# Lab Notes on a Nanobody Interface for a DUF1828 Domain Protein

## The target and its site

The target is a DUF1828 domain-containing protein from a Companilactobacillus species; the chain used here may be one domain of it.

Target sequence: MDNKEYFTFPFEVGPLNGVKLRSISDSGMTYISDEGKVVSKLVVSGISPTKIEECAAKFGVTFADQILSIKVNNSELKMGKDKILQTILILATSR

The binder is a nanobody of 113 residues, numbered sequentially along the chain.

Starting binder sequence: DVQLVESGGGLVQPGGSLRLSCAASESIFRGNSMAWYRQGPGEQRELVAVIFDNGFTIYADSVKGRFTISRDNAKNMVYLLMSNLRPEDTAVYYCNRLGGEPWGQGTQVTVSS

The predicted pose of the binder on its target:
């Protein structure tokens, strides 16, 4: 698949200095993931994994194995990206 | 064709107030979370405030209690009401959808005595 499968958001908020998300498309579906990198920064900053799980669930974002991810139809890539970003931003500013 | 126009910046004294406005094209605005960003001299662009399409808002810690983001969905407008301004709020302010490109020209806010 295309090697341009990263979304980079070069903004500072809370403990974050930029957000980088990977996307992988397969069979009409796209999987978007922080690859655990945003989660790691949030946890180090003092945000509990329980809080991450609760917030992710609110937006339909999966939290498993210390990774935030969402799987969406290719036609809804923008919406999936927004949901995972919304989750990340709420967590980054919740302290 | 211009997609984002920020306005309302200016020179104010510490403790002053400004209201920034953003006119966005429908394609940038409709159905999207909107945000204000700022970039100080020699700094990276930082997130200031977000307003979700359902009306929820998020603020950077440095501006909580002083800034208010709002939107007018009928007019495709986003606003930032800035109160009790401080010299460290000096920056070019940009609006956009969350995580979006391209960027407008921004509007300069300068807080100086």
């Amino acid at each position: 698949m295309d090697n341009k499968e990263y979304f980079t958001f070069p903004f500072e908020v809370g403990p974050l200095n930029g957000v980088k998300l990977r996307s992988i498309s397969d069979s009409g579906m796209t999987y978007i993931s922080d690859e655990g990198k945003v989660v790691s920064k949030l946890v180090v900053s003092g945000i509990s994994p329980t809080k991450i799980e609760e917030c992710a669930a609110k937006f339909g974002v999966t939290f498993a194995d210390q990774i935030l991810s969402i799987k969406v139809n290719n036609s809804e890539l923008k919406m999936g990206k927004d949901k995972i970003l919304q989750t990340i931003l709420i967590l980054a500013t919740s302290r | 064709d211009v997609q984002l126009v920020e306005s309302g910046g200016g020179l104010v004294q510490p403790g002053g107030s400004l209201r920034l406005s953003c006119a966005a094209s429908e394609s940038i605005f409709r159905g999207n979370s909107m945000a204000w960003y700022r970039q100080g001299p020699g700094e990276q662009r930082e997130l200031v405030a977000v307003i979700f399409d359902n009306g929820f808002t998020i603020y950077a810690d440095s501006v909580k209690g002083r800034f208010t983001i709002s939107r007018d969905n009928a007019k495709n407008m986003v606003y930032l009401l800035m109160s009790n301004l401080r010299p460290e709020d000096t920056a070019v302010y940009y609006c956009n959808r969350l995580g979006g490109e391209p960027w407008g020209q921004g509007t300069q806010v300068t807080v100086s005595s």

The site is mostly helical. Target Phe59, Leu85, Leu89 and Ile90 supply nonpolar surface, while Lys78, Asp82 and Gln86 supply charge and polarity. Beside them lie strand residues Thr8 and Phe9 and loop residues including Phe11, Glu12, Val13 and Arg95.

In the starting design, binder Phe52 and Ile58 (CDR2) and Leu98 (CDR3) pack on the helices, and Ser33 (CDR1) hydrogen-bonds to target Gln86. Two like-charge pairs look less comfortable: binder Glu46 near target Glu12, and binder Arg97 near target Lys78.

All structures and all shifts in binding here are computed; nothing has been measured. Each candidate is compared with the template, the best design so far.

## Three loops over the helices

The first candidate combines three swaps: Asn32 to Asp in CDR1, Ile58 to Thr in CDR2 and Leu98 to Arg in CDR3. It scores below the template, which stays. In the template, Ile58 packs on target Leu89, Ile90 and Thr93, and Leu98 on Leu85 and Leu89, while Asn32 only grazes Lys78 and Asp82. The model finds no placement it trusts for the variant. Probably polar Thr and charged Arg suit this nonpolar surface poorly.

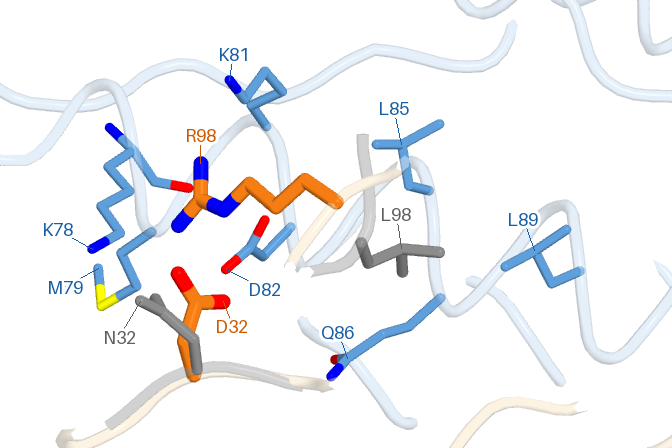
Leu98 to Arg and Asn32 to Asp, with the old side chains gray, the new ones orange and target residues including Lys78, Asp82, Leu85 and Leu89 blue; the variant is laid onto the earlier design's pose. Each close-up shows one of several predicted models, with close polar atoms joined by dashes; the text counts only contacts that most of the models share.

The next candidate changes two CDR2 residues, Ile58 to Met and Tyr59 to Arg. It is a poorer predicted binder, so the template holds. Ile58 has the same three target contacts as before, and Tyr59 only skims Thr93. No reliable pose emerges for the pair. Met is also nonpolar, so polarity at 58 cannot account for the drop, and the contacts leave it unexplained.

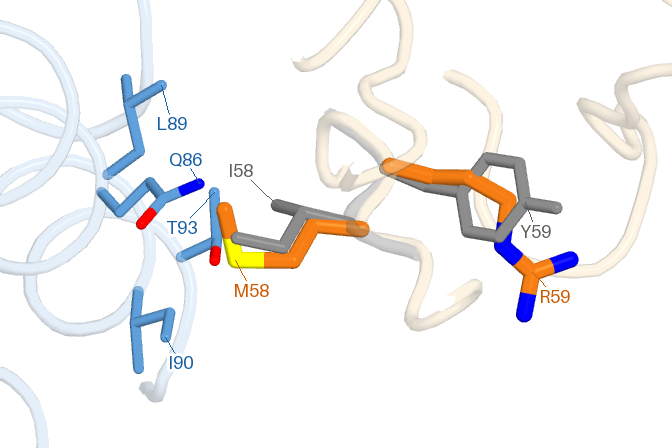
Ile58 to Met and Tyr59 to Arg near target Gln86, Leu89, Ile90 and Thr93, with the variant laid onto the earlier design's pose.

Another candidate swaps Ser33 to Asn in CDR1, and Asp53 to Ser and Phe56 to Leu in CDR2. Its predicted affinity rises, and it becomes the new template. Asn33 hydrogen-bonds to target Asp82 where Ser33 had reached Gln86. Ser53 gains a hydrogen bond to Lys78, and Leu56 packs on Phe59 and Gln86; their predecessors had no steady contact. Phe52 now packs on Asp82 and Leu89 but leaves Ile90, Ile58 loses Thr93, and the Arg97–Lys78 like-charge pair is gone. The added polar and nonpolar contacts may help together, but no single swap can be credited.

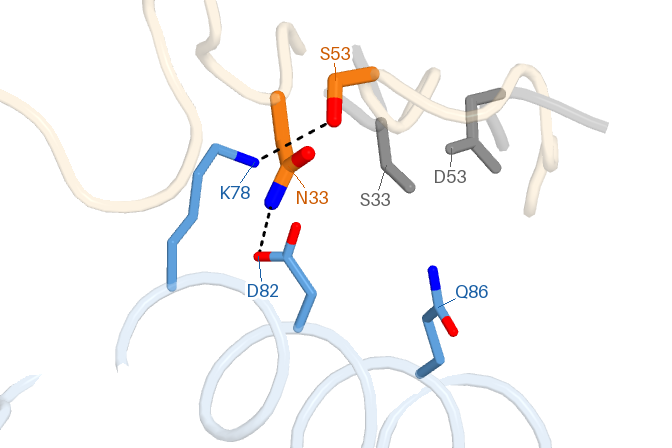
Ser33 to Asn and Asp53 to Ser, shown with target Lys78, Asp82 and Gln86.

## The nonpolar face of CDR2

This candidate swaps Phe52 to Ile and Leu56 to Arg. It scores far below the template, which is kept. Phe52 packs on target Asp82, Gln86 and Leu89, and Leu56 on Phe59 and Gln86. The variant gets no dependable pose. A likely reason is that Arg brings a charge to the spot where Leu56 met the Phe59 ring; what Ile52 contributes cannot be separated.

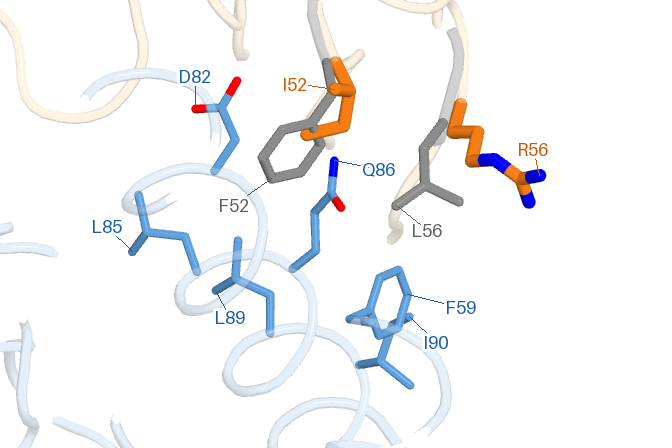
Phe52 to Ile and Leu56 to Arg near target Phe59, Asp82, Gln86 and Leu89, with the variant laid onto the earlier design's pose.

Next come Arg30 to Ser in CDR1, with Ser53 to Gly and Leu56 to Ile in CDR2. The combination is predicted to diminish binding, and the template is unchanged. Residue 30 has no steady target contact before or after. Gly53 loses the hydrogen bond to Lys78, and Ile56 no longer holds Phe59 or Gln86. The binder shifts: Ile58 regains Thr93 and Leu98 reaches Leu85 and Leu89, but Phe52 leaves Asp82 and Leu98 leaves Phe11. Glycine has no side chain to replace serine's hydrogen bond, which may be part of the cost.

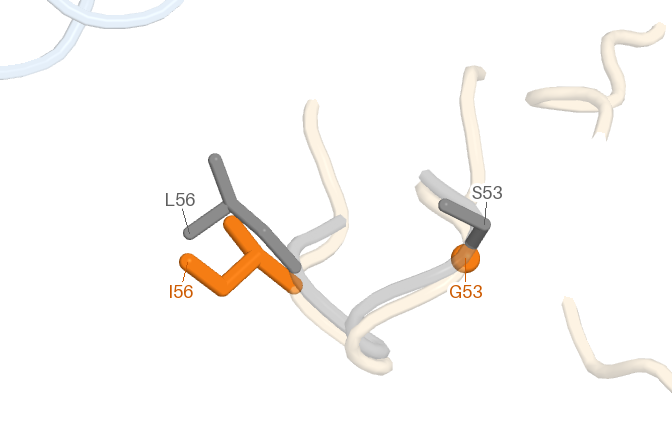
Leu56 to Ile and Ser53 to Gly, with the old binder laid onto the new pose and no target residue close enough to be drawn.

## The rims of CDR1 and CDR3

Here Arg30 to Ser returns, paired with Glu101 to Ser in CDR3. The candidate scores far above the template and replaces it. Neither position has a steady target contact before or after, so the interface does not explain the gain. One positive and one negative side chain are both removed, but which swap matters, if not both, stays open.

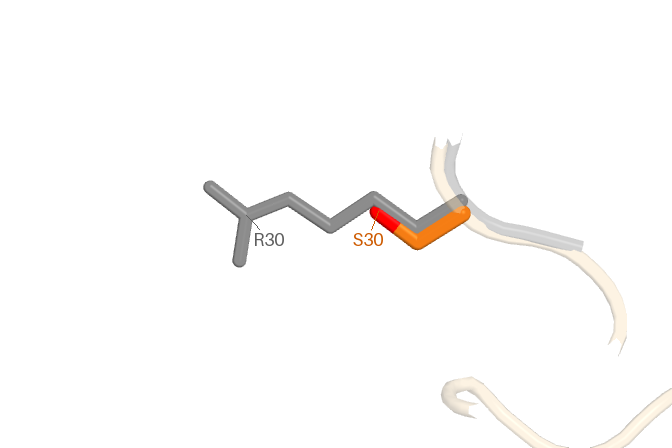
Arg30 to Ser, with no target residue close enough to be drawn.

The following candidate swaps Tyr59 to His in CDR2 and Gly99 to Gln in CDR3. It is a far poorer predicted binder, and the template remains. His59 skims target Thr93 just as Tyr59 did. Gly99 had brushed Thr8, Phe9 and Phe11; Gln99 instead hydrogen-bonds to Asp82. The pose moves, Asn32 bonds to Lys78 and Leu98 packs on Leu85, yet framework Arg45 and Leu47 lose their backbone pairing with Glu12, and Leu47 loses Leu89. The bulk of Gln may force this shift, so that one new hydrogen bond comes at the framework's expense.

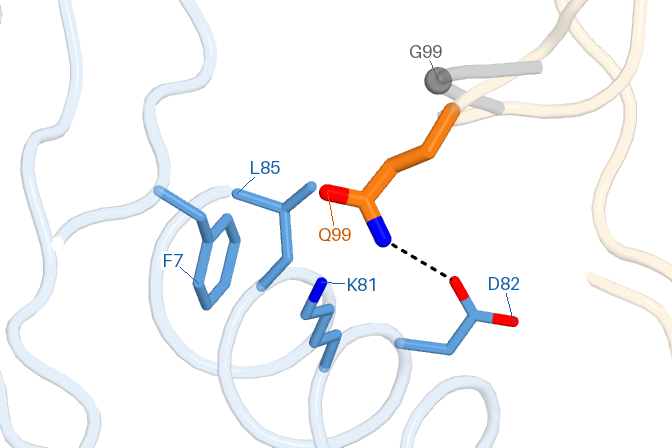
Gly99 to Gln near target Phe7, Lys81, Asp82 and Leu85, with the old binder laid onto the new pose.

## Position 52 and its neighbours

Two aromatic swaps in CDR2 come next, Phe52 to Trp and Tyr59 to Phe. Predicted affinity falls far, leaving the template in place. Trp52 keeps Phe52's packing on target Asp82, Leu85 and Gln86, and Phe59 of the binder still just touches Thr93. The losses are nearby: Ser53 drops its hydrogen bond to Lys78, and Leu56 comes off target Phe59 and Gln86. Trp is larger than Phe and may crowd these neighbours.

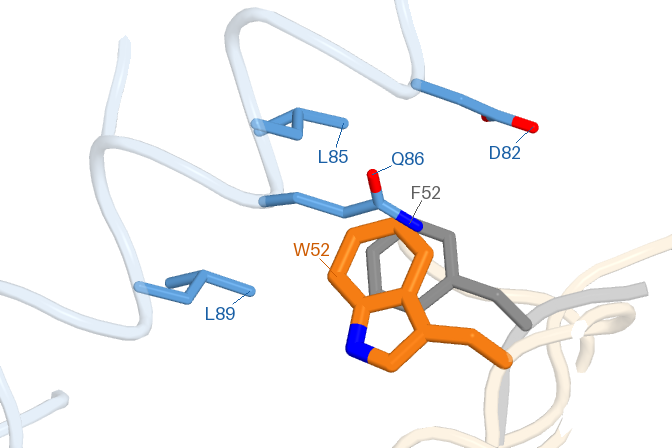
Phe52 to Trp, shown with target Asp82, Leu85, Gln86 and Leu89.

## Positions 33 and 98, with nearby loop residues

This candidate swaps Asn33 to Ser in CDR1 and Leu98 to Lys in CDR3. It is predicted to be very harmful, and the template stands. Asn33 hydrogen-bonds to target Lys78 and Asp82, while Leu98 packs on Phe9 and Phe11. The variant's pose is too uncertain to read. Lys probably places a charge against those two aromatic residues, though Ser33 may share the blame.

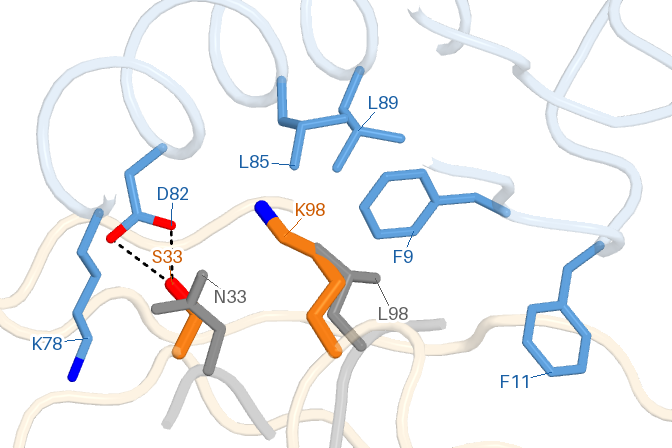
Leu98 to Lys and Asn33 to Ser, shown with target Phe9, Phe11, Lys78 and Asp82.

Three loops change in the next candidate: Gly31 to Gln, Asn54 to Tyr and Leu98 to Tyr. It scores far below the template, which carries on. Gly31 hydrogen-bonds to target Lys78 through its backbone, Asn54 lightly meets Gln86, and Leu98 covers Phe9 and Phe11. Again no trustworthy pose results. Tyr is bulkier and more polar than Leu, which may not suit position 98, but three swaps together isolate nothing.

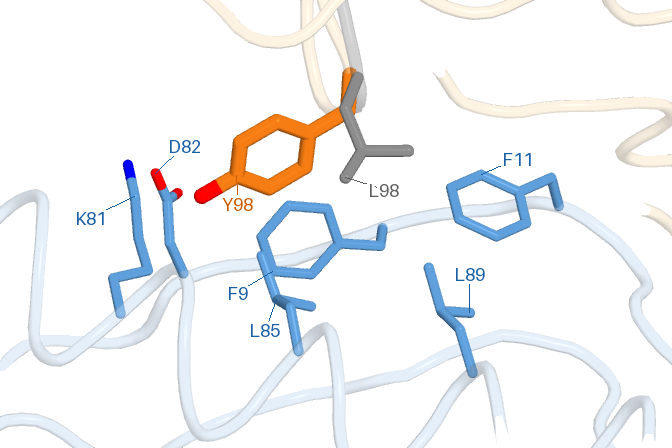
Leu98 to Tyr near target Phe9, Phe11, Leu85 and Leu89, with the variant laid onto the earlier design's pose.

The next set is Ser53 to Lys and Ile58 to Phe in CDR2, with Gly99 to Leu in CDR3. It is a far poorer predicted binder, and the template is retained. Ser53 hydrogen-bonds to target Lys78, Ile58 packs on Leu89, Ile90 and Thr93, and Gly99 sits lightly by Thr8, Phe9 and Phe11. The model cannot place the variant with confidence. Lys53 would bring like charge towards Lys78, a plausible part of the problem.

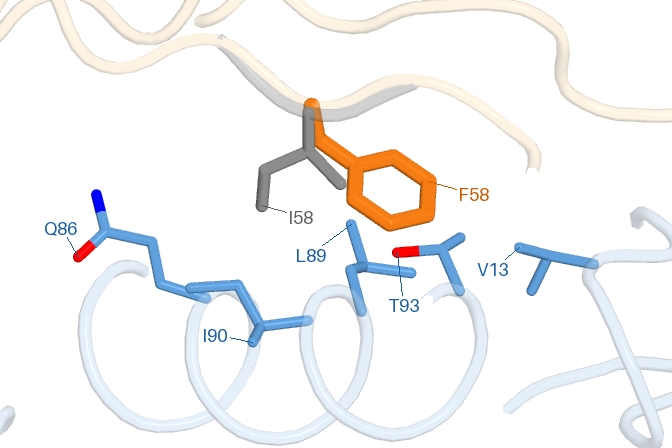
Ile58 to Phe near target Val13, Leu89, Ile90 and Thr93, with the variant laid onto the earlier design's pose.

CDR3 alone changes now, with Leu98 to Tyr and Gly99 to Ser. The pair is predicted to diminish binding greatly, so the template does not move. The contacts at stake are Leu98's packing on target Phe9 and Phe11 and Gly99's light touch beside them. The prediction gives no firm pose. Both new side chains add polarity beside a nonpolar patch, which may be unfavourable.

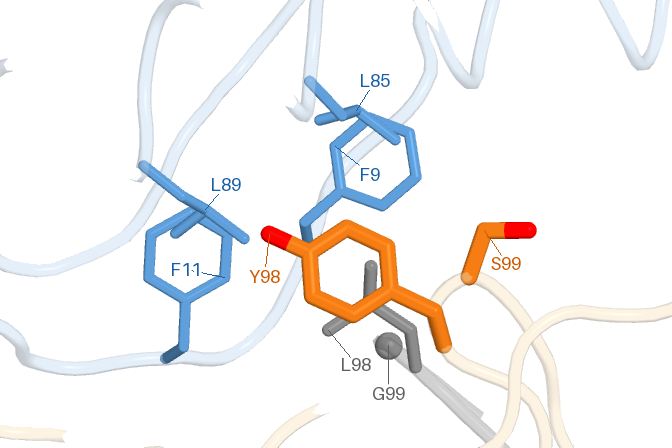
Leu98 to Tyr and Gly99 to Ser, shown with target Phe9, Phe11, Leu85 and Leu89.

A further candidate trims two side chains, Asn33 to Gly in CDR1 and Leu56 to Ser in CDR2. It scores far below the template, which survives. Asn33 bonds to target Lys78 and Asp82, and Leu56 packs on Phe59 and Gln86. No pose can be relied on afterwards. Gly33 has no side chain for hydrogen bonding and Ser56 offers little nonpolar surface, so either loss could matter.

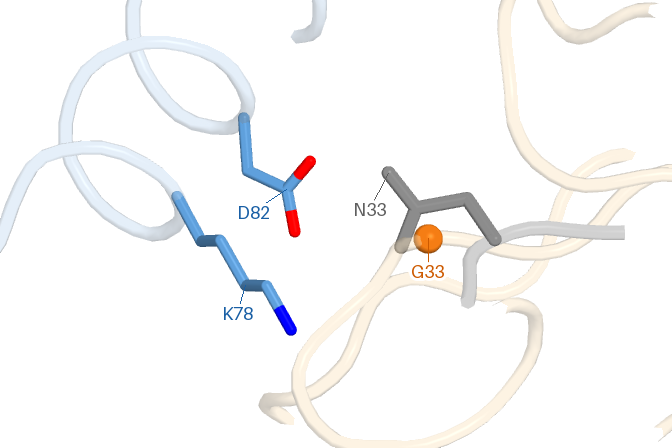
Asn33 to Gly, shown with target Lys78 and Asp82.

## Positions 31 and 57

The next pair is Gly31 to Tyr in CDR1 and Thr57 to Ile in CDR2. It is a better predicted binder and becomes the template. Tyr31 keeps the backbone hydrogen bond to target Lys78 that Gly31 made, and residue 57 has no steady target contact either way. The listed contacts therefore do not explain the gain, nor do they show which swap brings it.

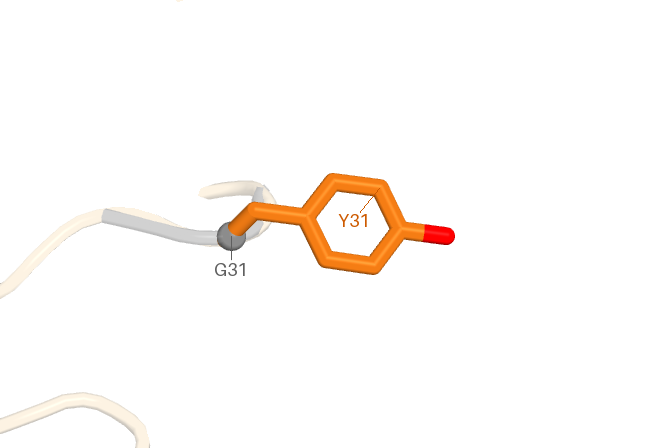
Gly31 to Tyr, with no target residue close enough to be drawn.

## CDR2 against the helices again

This candidate swaps Phe52 to Trp, Ser53 to Asp and Asn54 to Ser. It scores below the template, which is kept. Trp52 hydrogen-bonds to target Asp82 and packs on Asp82 and Gln86, but gives up Leu85 and Leu89. Asp53 loses the bond to Lys78, and Ser54 loses a faint touch on Gln86. Elsewhere Asn32 bonds to Asp82 and Leu98 packs on Leu85. The polar gains may not repay the lost nonpolar packing at 52.

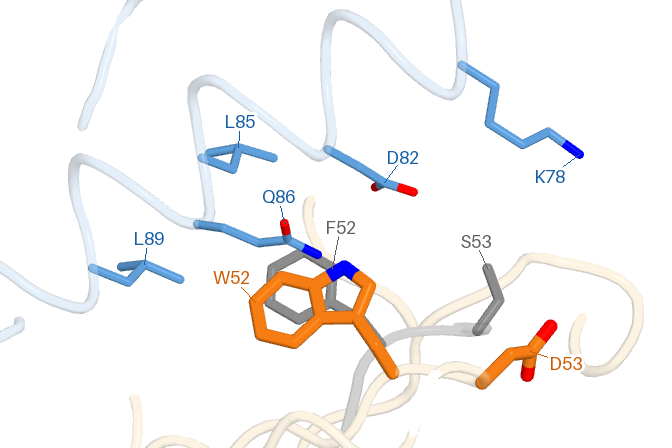
Phe52 to Trp and Ser53 to Asp, shown with target Lys78, Asp82, Leu85 and Leu89.

Now Tyr31 to Phe in CDR1 joins Phe52 to Thr in CDR2. Predicted affinity falls far, and the template persists. Tyr31 bonds to target Lys78 through its backbone, and Phe52 packs on Asp82, Leu85, Gln86 and Leu89. The variant has no well-supported pose. Thr is small and more polar, so it probably cannot replace Phe52's broad packing; the effect of Phe31 is unresolved.

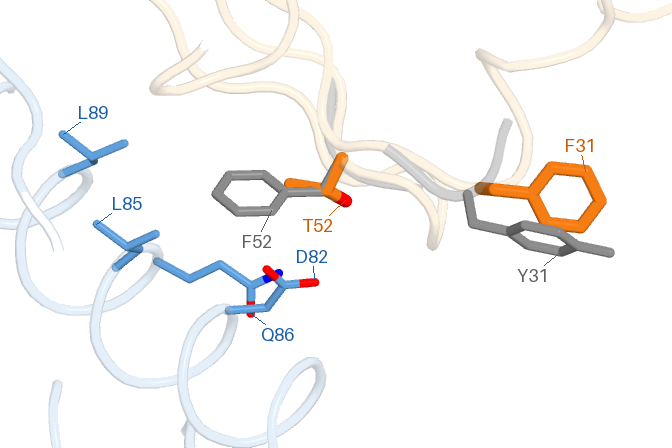
Phe52 to Thr and Tyr31 to Phe near target Asp82, Leu85, Gln86 and Leu89, with the variant laid onto the earlier design's pose.

Three CDR2 swaps follow: Val50 to Leu, Phe52 to Thr and Ser53 to Glu. Together they are predicted to be very harmful, and the template stays. Val50 only grazes target Leu89, Phe52 has the four contacts just described, and Ser53 bonds to Lys78. The variant's placement is unclear. The loss of Phe52's aromatic bulk is a likely contributor; Glu53 carries a charge opposite to Lys78, yet the set still fares badly.

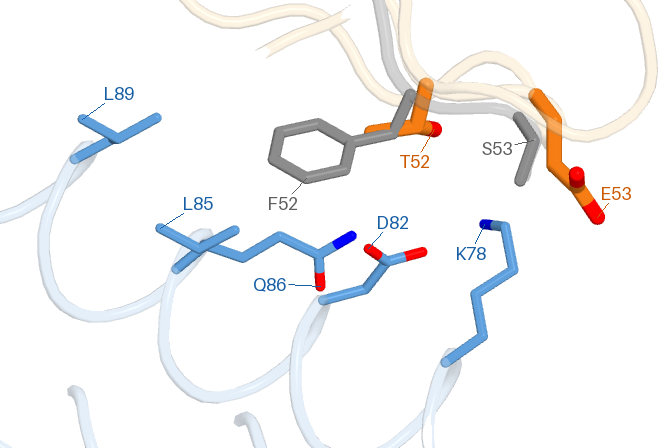
Phe52 to Thr and Ser53 to Glu near target Lys78, Asp82, Leu85 and Leu89, with the variant laid onto the earlier design's pose.

## Position 31 and the CDR3 glycine

The next candidate returns Tyr31 to Gly and swaps Gly99 to Ser. It is a far poorer predicted binder, and the template is not replaced. Gly31 now merely brushes target Lys78, without the backbone hydrogen bond. Ser99 packs on Phe9, but Leu56 loses Phe59. The lost contacts may outweigh the one gained, though the two swaps cannot be told apart.

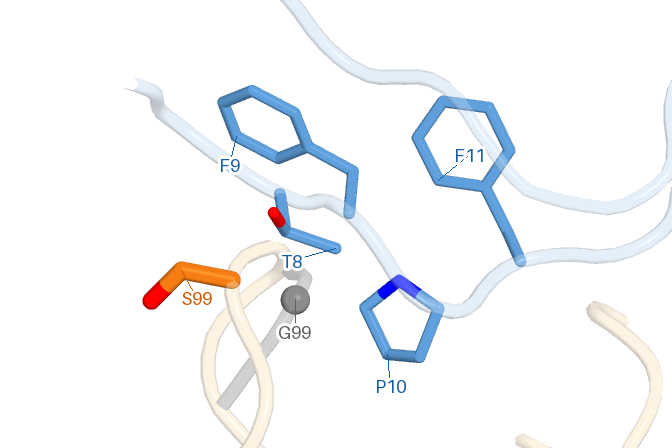
Gly99 to Ser, shown with target Thr8, Phe9, Pro10 and Phe11.

## The resulting interface

The best design is therefore the template set by the Tyr31 and Ile57 pair. It scores far above the starting design, and its predicted interface is confident.

Final binder sequence: DVQLVESGGGLVQPGGSLRLSCAASESIFSYNNMAWYRQGPGEQRELVAVIFSNGLIIYADSVKGRFTISRDNAKNMVYLLMSNLRPEDTAVYYCNRLGGSPWGQGTQVTVSS

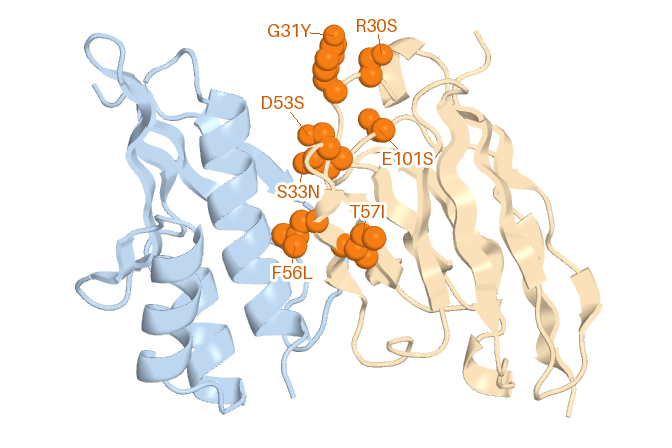
The whole final complex, with the target pale blue, the binder pale orange and the side chains that differ from the start as orange spheres.

## What this target wants from a binder

The predictions favor a nonpolar core with a few polar contacts at its edge. Binder Phe52 is central, packing on target Asp82, Leu85, Gln86 and Leu89; Ile, Thr and Trp there all appear in losing candidates, though never alone. Leu56 suits Phe59 and Gln86, and Ile58 suits Leu89, Ile90 and Thr93. Arg, Ser or Ile at 56, and Thr, Met or Phe at 58, come only in sets that score lower, so being nonpolar is not enough by itself.

Leu98 covers target Phe9 and Phe11. Charged Arg or Lys and bulkier Tyr are best avoided there, with the caution that each was tried alongside other swaps. Next to it, Gly99 appears worth keeping small: Gln, Leu and Ser all accompany large predicted losses.

At the polar edge, Asn33 meets target Asp82 and Ser53 meets Lys78. Ser or Gly at 33, and Gly, Lys, Asp or Glu at 53, do not improve the template in the combinations tried. Tyr31 is favored together with Ile57, and Ser30 together with Ser101, but the contacts explain neither pair.

The framework matters too. Leu47 packs on target Phe11, Val13 and Leu89, Arg45 and Leu47 pair with Glu12 through their backbones, Asp61 forms a salt bridge with Arg95, and Lys64 hydrogen-bonds to the backbone of Thr93. The predictions favor loop swaps that leave this framework docking undisturbed.